# Antibody substitutions against snaclec rhodocetin subunit gamma

The binder covers a patch of snaclec rhodocetin subunit gamma where strands meet loops, and where aromatic and aliphatic side chains lie among polar and charged ones.

Target sequence: FNCLPGWSAYDQHCYQAFNEPKTWDEAERFCTEQAKRGHLVSIGSDGEADFVAQLVTNNIKRPELYVWIGLRDRRKEQQCSSEWSMSASIIYVNWNTGESQMCQGLARWTGFRKWDYSDCQAKNPFVCKFPSEC

The binder is an antibody Fv, made of the variable domains of a heavy chain (HC) and a light chain (LC).

Starting design: VH: QVQLVQSGAEVKKPGASVKVSCKASGYNFIYSSINWVRQAPGQGLEWMGDINPAQGEAQYDKKFQGRVTMTRDTSISTAYMELSRLRSDDTAVYYCARFGGEVPGGPSMDVWGQGTTVTVSS VL: DIQMTQSPSFLSASVGDRVTITCRASQGIDNFLAWYQQKPEKAPKRLIYAVSHLDSGVPSRFSGSGSGTEFTLTISSLQPEDFATYYCQQVKDGIYTFGQGTKLEIK

Computed backbone of the complex, before any changes:
Amino acid sequence: FNCLPGWSAYDQHCYQAFNEPKTWDEAERFCTEQAKRGHLVSIGSDGEADFVAQLVTNNIKRPELYVWIGLRDRRKEQQCSSEWSMSASIIYVNWNTGESQMCQGLARWTGFRKWDYSDCQAKNPFVCKFPSEC
Amino acid sequence: QVQLVQSGAEVKKPGASVKVSCKASGYNFIYSSINWVRQAPGQGLEWMGDINPAQGEAQYDKKFQGRVTMTRDTSISTAYMELSRLRSDDTAVYYCARFGGEVPGGPSMDVWGQGTTVTVSS
Amino acid sequence: DIQMTQSPSFLSASVGDRVTITCRASQGIDNFLAWYQQKPEKAPKRLIYAVSHLDSGVPSRFSGSGSGTEFTLTISSLQPEDFATYYCQQVKDGIYTFGQGTKLEIK
């Protein structure tokens, strides 16, 4: 599969880590603007988790405790399609107005292999993901 | 106020299993991981593993891999630790403790349960 | 696996003394080191997180320092309520390790 220059390929998707710290909402918006059906990364397997952890370790030079990710995609990777499975990033767990605005980030103390919740308003580096060429 | 309340003391025979509960209150249960730590009589603290309540994903220290299962029920804000094939050296106080993204400075255990004494004897 | 070794294992001191407890890692660790105080038949209580940050309500006579492989907890003027067992705790790559503990007794 072909990814744009600067993007890394894994299992029919393209990924890039970004150093400029953003709030979760800013980062998600940024990812949707970078590529068709782009989002903050969702991680659906141990292999993908290892790939993303290595990508972060190799490319993020920032000291923050978290790197923003999206919701986990339990439907795992599909062939390129316009179905809602890529747009089914469920943020409703984070949309309780004024309360429990907690978002998911890869935790530095796990080697960026596991995630935990952090305040959505914190500014963190992040990883975008989109399906490769369709 | 943030509080973790554990189930009561248990007496078990070797080979049995024990399941300890840890009920959380005063915060949103799914946003902080729950650790399990045990302490044998006169001994130090021993980390057993943790669980992410949102996903239900657990990790275990290799010493307990294969004998321990950590689960949760988000509808009642409760975490569980089950230890199987008990031996006399599993006699200990078992603690649950909270940590996660709301704790400043990263991974440490800010709120502890009161402990559950498990005695394994013939 | 990373081993955490505390020294001393036992410490006898008088009220008013300055005491130092050291925690040494078998290899370099991140600065995610915490200190806990445990009194008999009680759950541990966090004192310090991230090497040097005091938890809420912890008296200023407690302090922490260190980096790499060596970390210290200092009590600048020991009080009667400080006689307890102290544990350090580190995490690296998602694996948590406690030191074996330091029992601080009244002389």

Every structure and every effect on binding described here comes from computer prediction, not measurement. Numbering runs sequentially along each chain. Binder residues carry the prefix HC or LC, and residues without it belong to the target. Each variant is built on and compared with the reference, the best design so far.

## HC P107A

HC Pro107, in CDR-H3, rests against target Trp109. What happens with alanine there?

Prediction: The variant ranks about level with the starting design, which remains the reference. HC Ala107 still meets Trp109, suggesting that this contact does not need the proline ring.

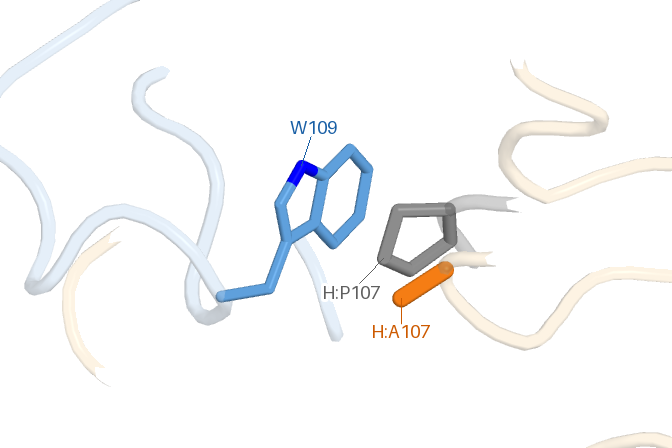
HC P107A is shown beside Trp109, with the old side chain in gray, the new one in orange and the target in blue. These views use one predicted model apiece and draw its polar contacts as dashes; the text counts only contacts that most of the models share.

## HC N52H + HC E102W

HC Asn52, in CDR-H2, grazes Trp115, while HC Glu102, in CDR-H3, has no consistent target contact. How do two ring-bearing side chains fare?

Prediction: The ranking hardly moves, and neither substitution is kept. HC His52 hydrogen-bonds to Asp116 and lies against Tyr117, while HC Trp102 covers Met102, Tyr117 and Ser118. HC Gln55 loses its hydrogen bond to Trp115, which may offset these gains.

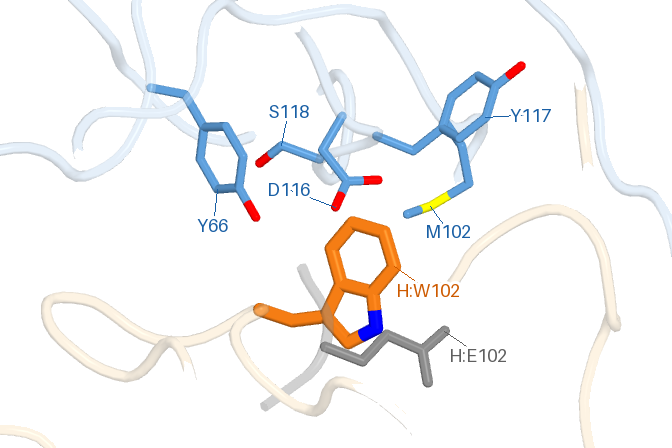
HC E102W is shown with target Tyr66, Met102, Asp116, Tyr117 and Ser118.

## HC E102S + LC K92H

HC Glu102 lacks a steady partner, and LC Lys92, in CDR-L3, only brushes Trp109. What follows from replacing both charged residues?

Prediction: This variant ranks higher and becomes the reference. HC Ser102 lightly touches Tyr66 and Tyr117, and LC His92 stays at the edge of Trp109. The HC Gly101 backbone gains a hydrogen bond to Tyr66, but it also does so in the previous variant, so the contacts leave the gain unexplained. Neither substitution can be credited alone.

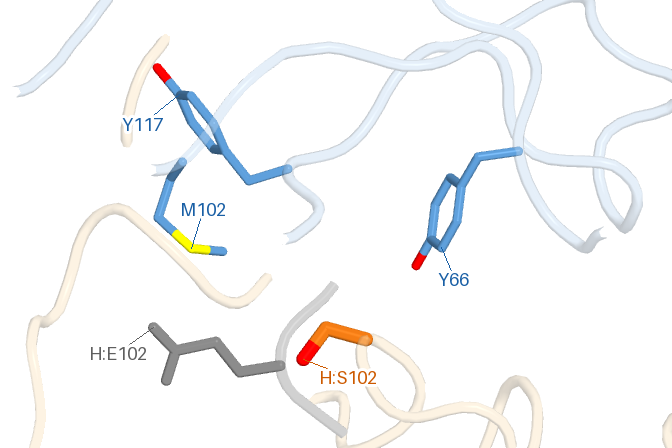
HC E102S is shown with target Tyr66, Met102 and Tyr117.

## HC A54V

HC Ala54, in CDR-H2, sits against Tyr117. How does the larger valine compare?

Prediction: It ranks lower, so alanine stays. HC Val54 still meets Tyr117, but HC Tyr31 loses its packing on that ring, and new hydrogen bonds elsewhere do not compensate. The branched side chain may push the neighboring loops out of their preferred fit.

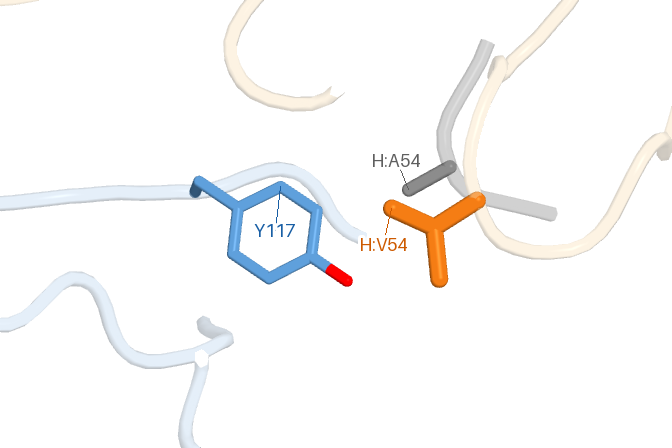
HC A54V is shown with target Tyr117.

## HC P107I + LC V91I

HC Pro107 and LC Val91, in CDR-L3, both press against Trp109. What does isoleucine at each position do?

Prediction: The pair ranks lower and is dropped. Neither new residue can be placed reliably, so contacts offer no explanation. Crowding around Trp109 is one possibility, consistent with the tolerance for the smaller HC Ala107.

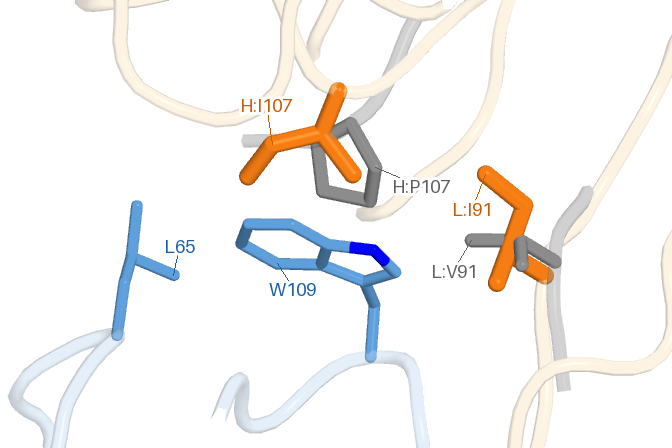
HC P107I + LC V91I is shown with target Leu65 and Trp109.

## HC Y31V + LC D93Y

HC Tyr31, in CDR-H1, lies against Met102 and Tyr117. LC Asp93, in CDR-L3, shares a backbone-to-backbone hydrogen bond with Trp109. What if one position loses a ring and the other gains one?

Prediction: The rank is about the same, and the reference stands. HC Val31 makes only glancing contacts, while LC Tyr93 keeps the backbone bond and adds packing on Gly111. A loss at one site may balance a gain at the other.

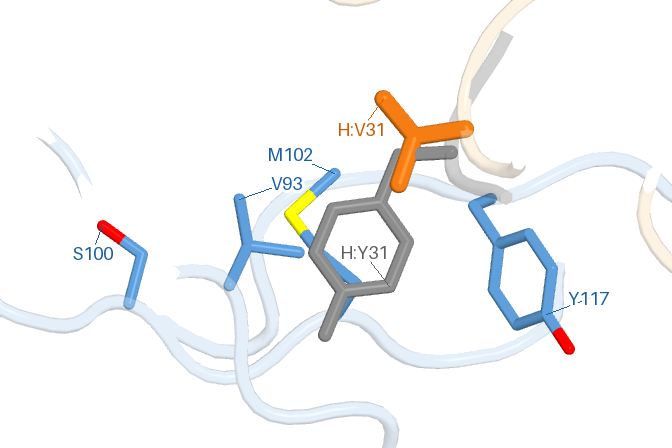
HC Y31V is shown with target Val93, Ser100, Met102 and Tyr117.

## HC Q55D

HC Gln55, in CDR-H2, leans on Trp115. How does a shorter, acidic residue fare?

Prediction: Aspartate ranks alongside glutamine and is not adopted. HC Asp55 scarcely reaches Trp115, while CDR-H1 gains contacts with Ile91, Val93 and Trp95. The glutamine's packing appears dispensable.

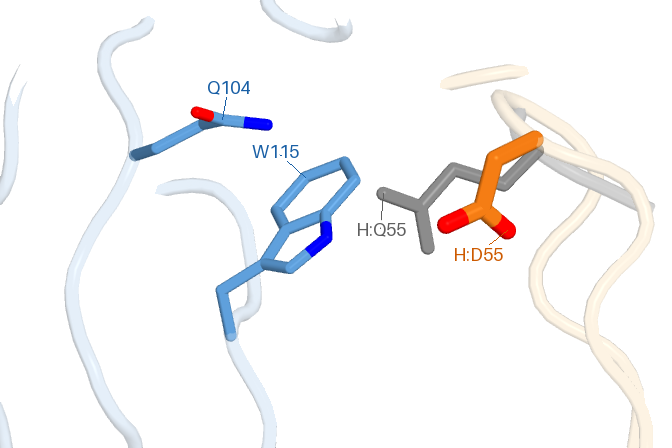
HC Q55D is shown with target Gln104 and Trp115.

## LC H92L

LC His92 has only marginal contact with Trp109. What does a hydrophobic leucine do here?

Prediction: The ranking is essentially unchanged, so histidine remains. LC Leu92 is just as peripheral, which probably explains why the exchange matters little.

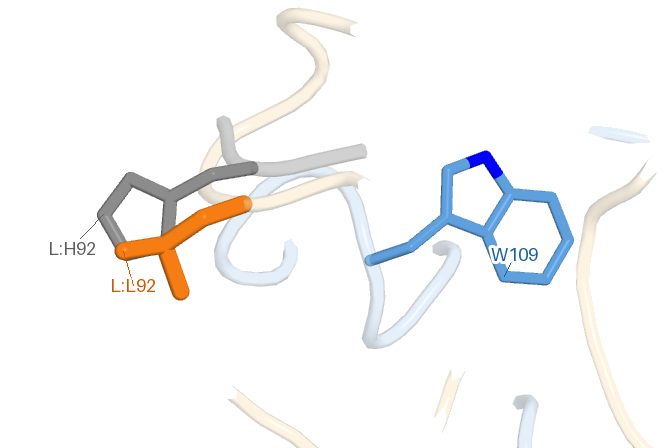
LC H92L is shown with target Trp109.

## HC E57D + HC F99R

In the reference, HC Glu57 in CDR-H2 forms a salt bridge with Lys114, and HC Phe99 in CDR-H3 packs against Trp109. What comes of shortening the acid and exchanging the ring for arginine?

Prediction: The variant ranks higher, and both substitutions carry forward. HC Asp57 has no lasting target contact, whereas HC Arg99 keeps the Trp109 packing and forms a salt bridge with Asp116. Arginine can lie along an aromatic ring while pairing with a carboxylate. That is a plausible source of the gain, although this variant does not separate the two substitutions.

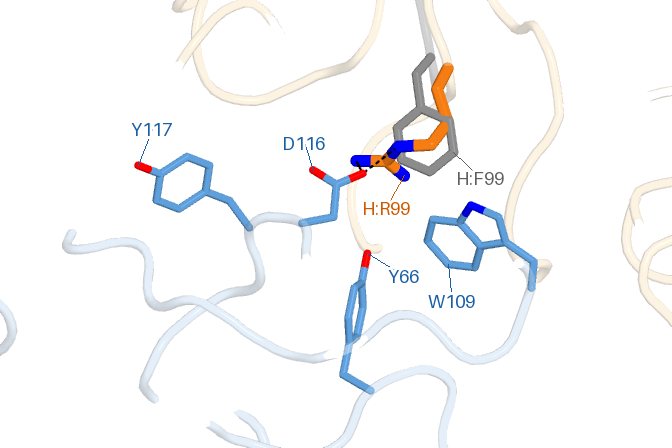
HC F99R is shown with target Tyr66, Trp109, Asp116 and Tyr117.

## HC Q55S

HC Gln55 now both packs against Trp115 and hydrogen-bonds to it. How does serine compare?

Prediction: Serine ranks higher and joins the reference. HC Ser55 only skims Trp115, so direct contacts do not account for the result. A small, neutral residue may let CDR-H2 settle more comfortably. The charged aspartate brings no such gain, though it is tested on a different reference.

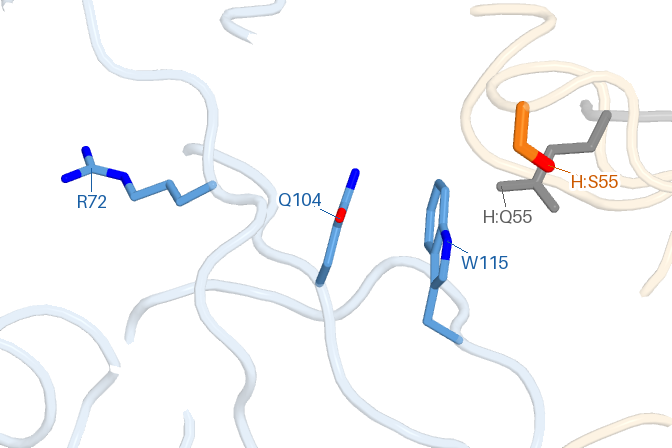
HC Q55S is shown with target Arg72, Gln104 and Trp115.

## LC D30S + LC D93N

LC Asp30, in CDR-L1, brushes Arg108, and LC Asp93 makes its backbone bond with Trp109. What happens when both acids become neutral?

Prediction: The result ranks lower, and both aspartates stay. LC Ser30 has no stable contact, while LC Asn93 preserves the backbone bond. Weaker attraction to the positive Arg108 could contribute, but the contacts give no firm explanation.

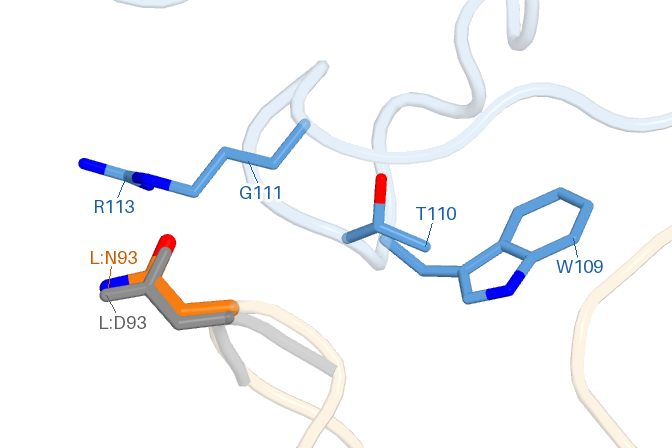
LC D93N is shown with target Trp109, Thr110, Gly111 and Arg113.

## HC I30M + HC Y31E

HC Ile30 lightly touches Ile91 and Tyr117, while HC Tyr31 now nestles among Val93, Trp95, Met102 and Tyr117. How do methionine and glutamate fare in CDR-H1?

Prediction: They rank below the reference and are set aside. HC Met30 packs against Ile91, but HC Glu31 retains only the Trp95 packing. A carboxylate is probably a poor replacement for a ring on this largely hydrophobic patch.

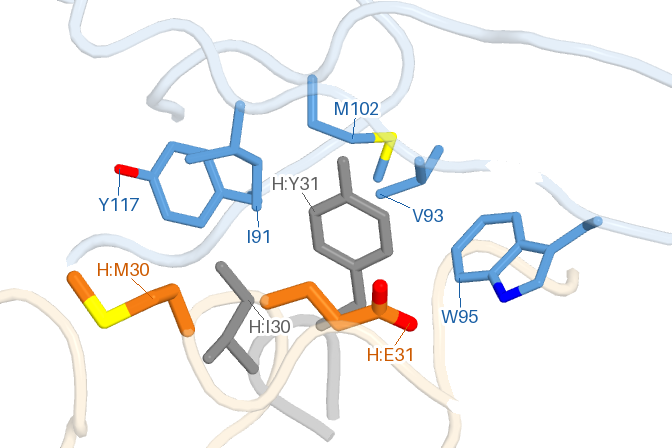
HC I30M + HC Y31E is shown with target Ile91, Val93, Trp95, Met102 and Tyr117.

## HC S55M + HC R99E

HC Ser55 skims Trp115, and HC Arg99 lies against Trp109 while pairing with Asp116. What follows from lengthening the first and reversing the charge of the second?

Prediction: This variant ranks far lower, leaving the reference in place. HC Met55 packs against Arg74 and Trp115. HC Glu99 still meets Trp109 and hydrogen-bonds to it, but puts a negative charge close to Asp116. Repulsion in place of a salt bridge is the likely cost, though the methionine and the lost packing of HC Ala54 on Tyr117 may contribute.

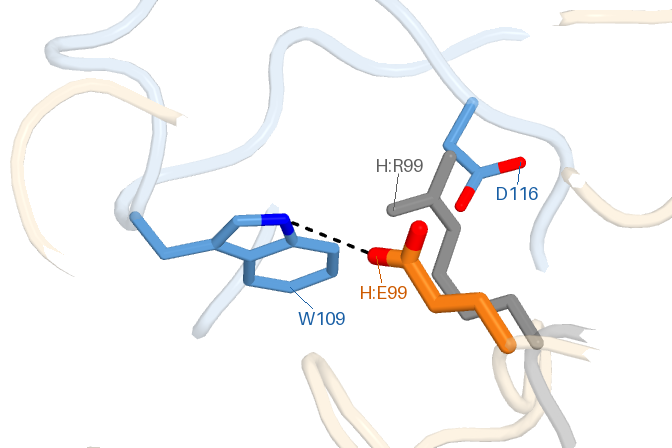
HC R99E is shown with target Trp109 and Asp116.

## HC R99S + LC F32Y

HC Arg99 engages Trp109 and Asp116, while LC Phe32, in CDR-L1, rests on Leu65, Arg108 and Trp109. What do serine and tyrosine do in their places?

Prediction: Together they rank lower and are not kept. LC Tyr32 preserves the phenylalanine's contacts, but HC Ser99 loses both the packing and the salt bridge. Removing the arginine therefore seems the likelier cause.

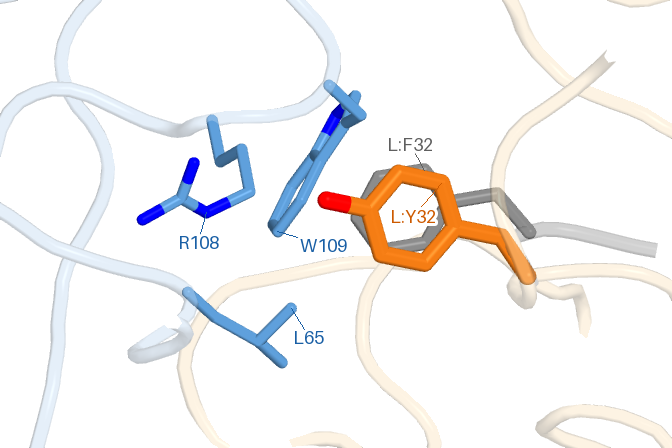
LC F32Y is shown with target Leu65, Arg108 and Trp109.

## HC Y31W + LC F32I

HC Tyr31 contacts Val93, Trp95, Met102 and Tyr117, and LC Phe32 contacts Leu65, Arg108 and Trp109. What if the first ring grows and the second gives way to isoleucine?

Prediction: The variant ranks lower, so both original rings remain. HC Trp31 loses the packing on Trp95, LC Ile32 that on Leu65, and HC Ala54 that on Tyr117. LC Asp93 gains a salt bridge with Arg113, but a poorer match in shape at either substituted site may outweigh it.

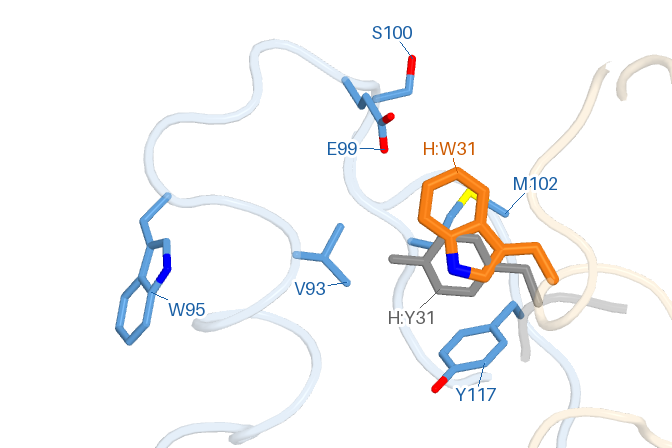
HC Y31W is shown with target Val93, Trp95, Met102 and Tyr117.

## HC G106Y + LC D93Q

HC Gly106, in CDR-H3, grazes Leu65 and Trp109, and LC Asp93 bonds to the Trp109 backbone. How do tyrosine and glutamine compare?

Prediction: The pair ranks about even with the reference and is not carried forward. HC Tyr106 adds packing on Leu65 without an evident benefit. LC Gln93 keeps the backbone bond, as expected for an interaction that does not use the side chain.

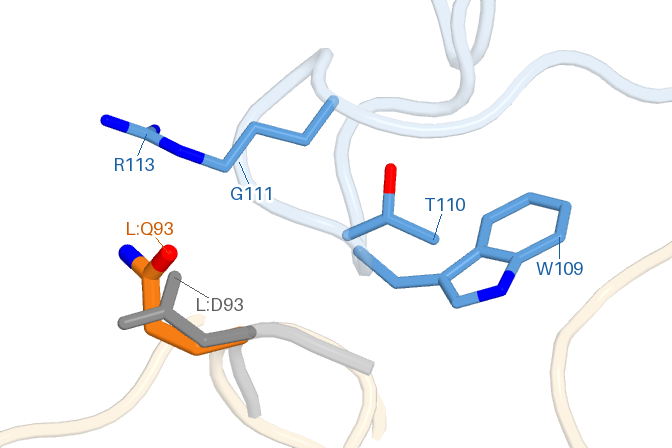
LC D93Q is shown with target Trp109, Thr110, Gly111 and Arg113.

## HC Q55S + HC E57D + HC F99R + HC E102S + LC K92H

The best design overall carries these five substitutions. It ranks far higher than the start, and its interface is predicted with moderate confidence.

Final design: VH: QVQLVQSGAEVKKPGASVKVSCKASGYNFIYSSINWVRQAPGQGLEWMGDINPASGDAQYDKKFQGRVTMTRDTSISTAYMELSRLRSDDTAVYYCARRGGSVPGGPSMDVWGQGTTVTVSS VL: DIQMTQSPSFLSASVGDRVTITCRASQGIDNFLAWYQQKPEKAPKRLIYAVSHLDSGVPSRFSGSGSGTEFTLTISSLQPEDFATYYCQQVHDGIYTFGQGTKLEIK

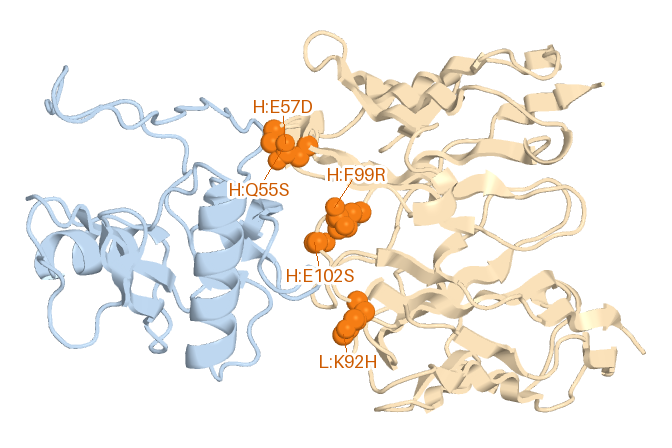
The whole final complex is shown with the target in pale blue, the binder in pale orange and the side chains that differ from the start as orange spheres.

## What the predictions favor

The predictions favor a binder that surrounds target Trp109 with HC Arg99, HC Pro107, LC Phe32 and LC Val91, while LC Asp93 and LC Gly94 form backbone hydrogen bonds to it. Arginine appears to suit HC position 99 because it also pairs with Asp116.

On the neighboring surface, they favor HC Tyr31 among Val93, Trp95, Met102 and Tyr117, with HC Asn52 bonding to the Trp115 backbone. Single substitutions give the clearest support for a compact HC Ala54 against Trp115 and Tyr117, and a small, neutral HC Ser55 beside it.

They disfavor valine at HC position 54 and, above all, the variant that places an acid next to Asp116. Other paired substitutions suggest avoiding serine at HC position 99, glutamate or tryptophan at HC position 31, extra bulk at HC position 107 together with LC position 91, and the joint removal of LC Asp30 and LC Asp93. Added contacts alone do not reliably improve predicted binding; matching the local shape and charge seems to matter more.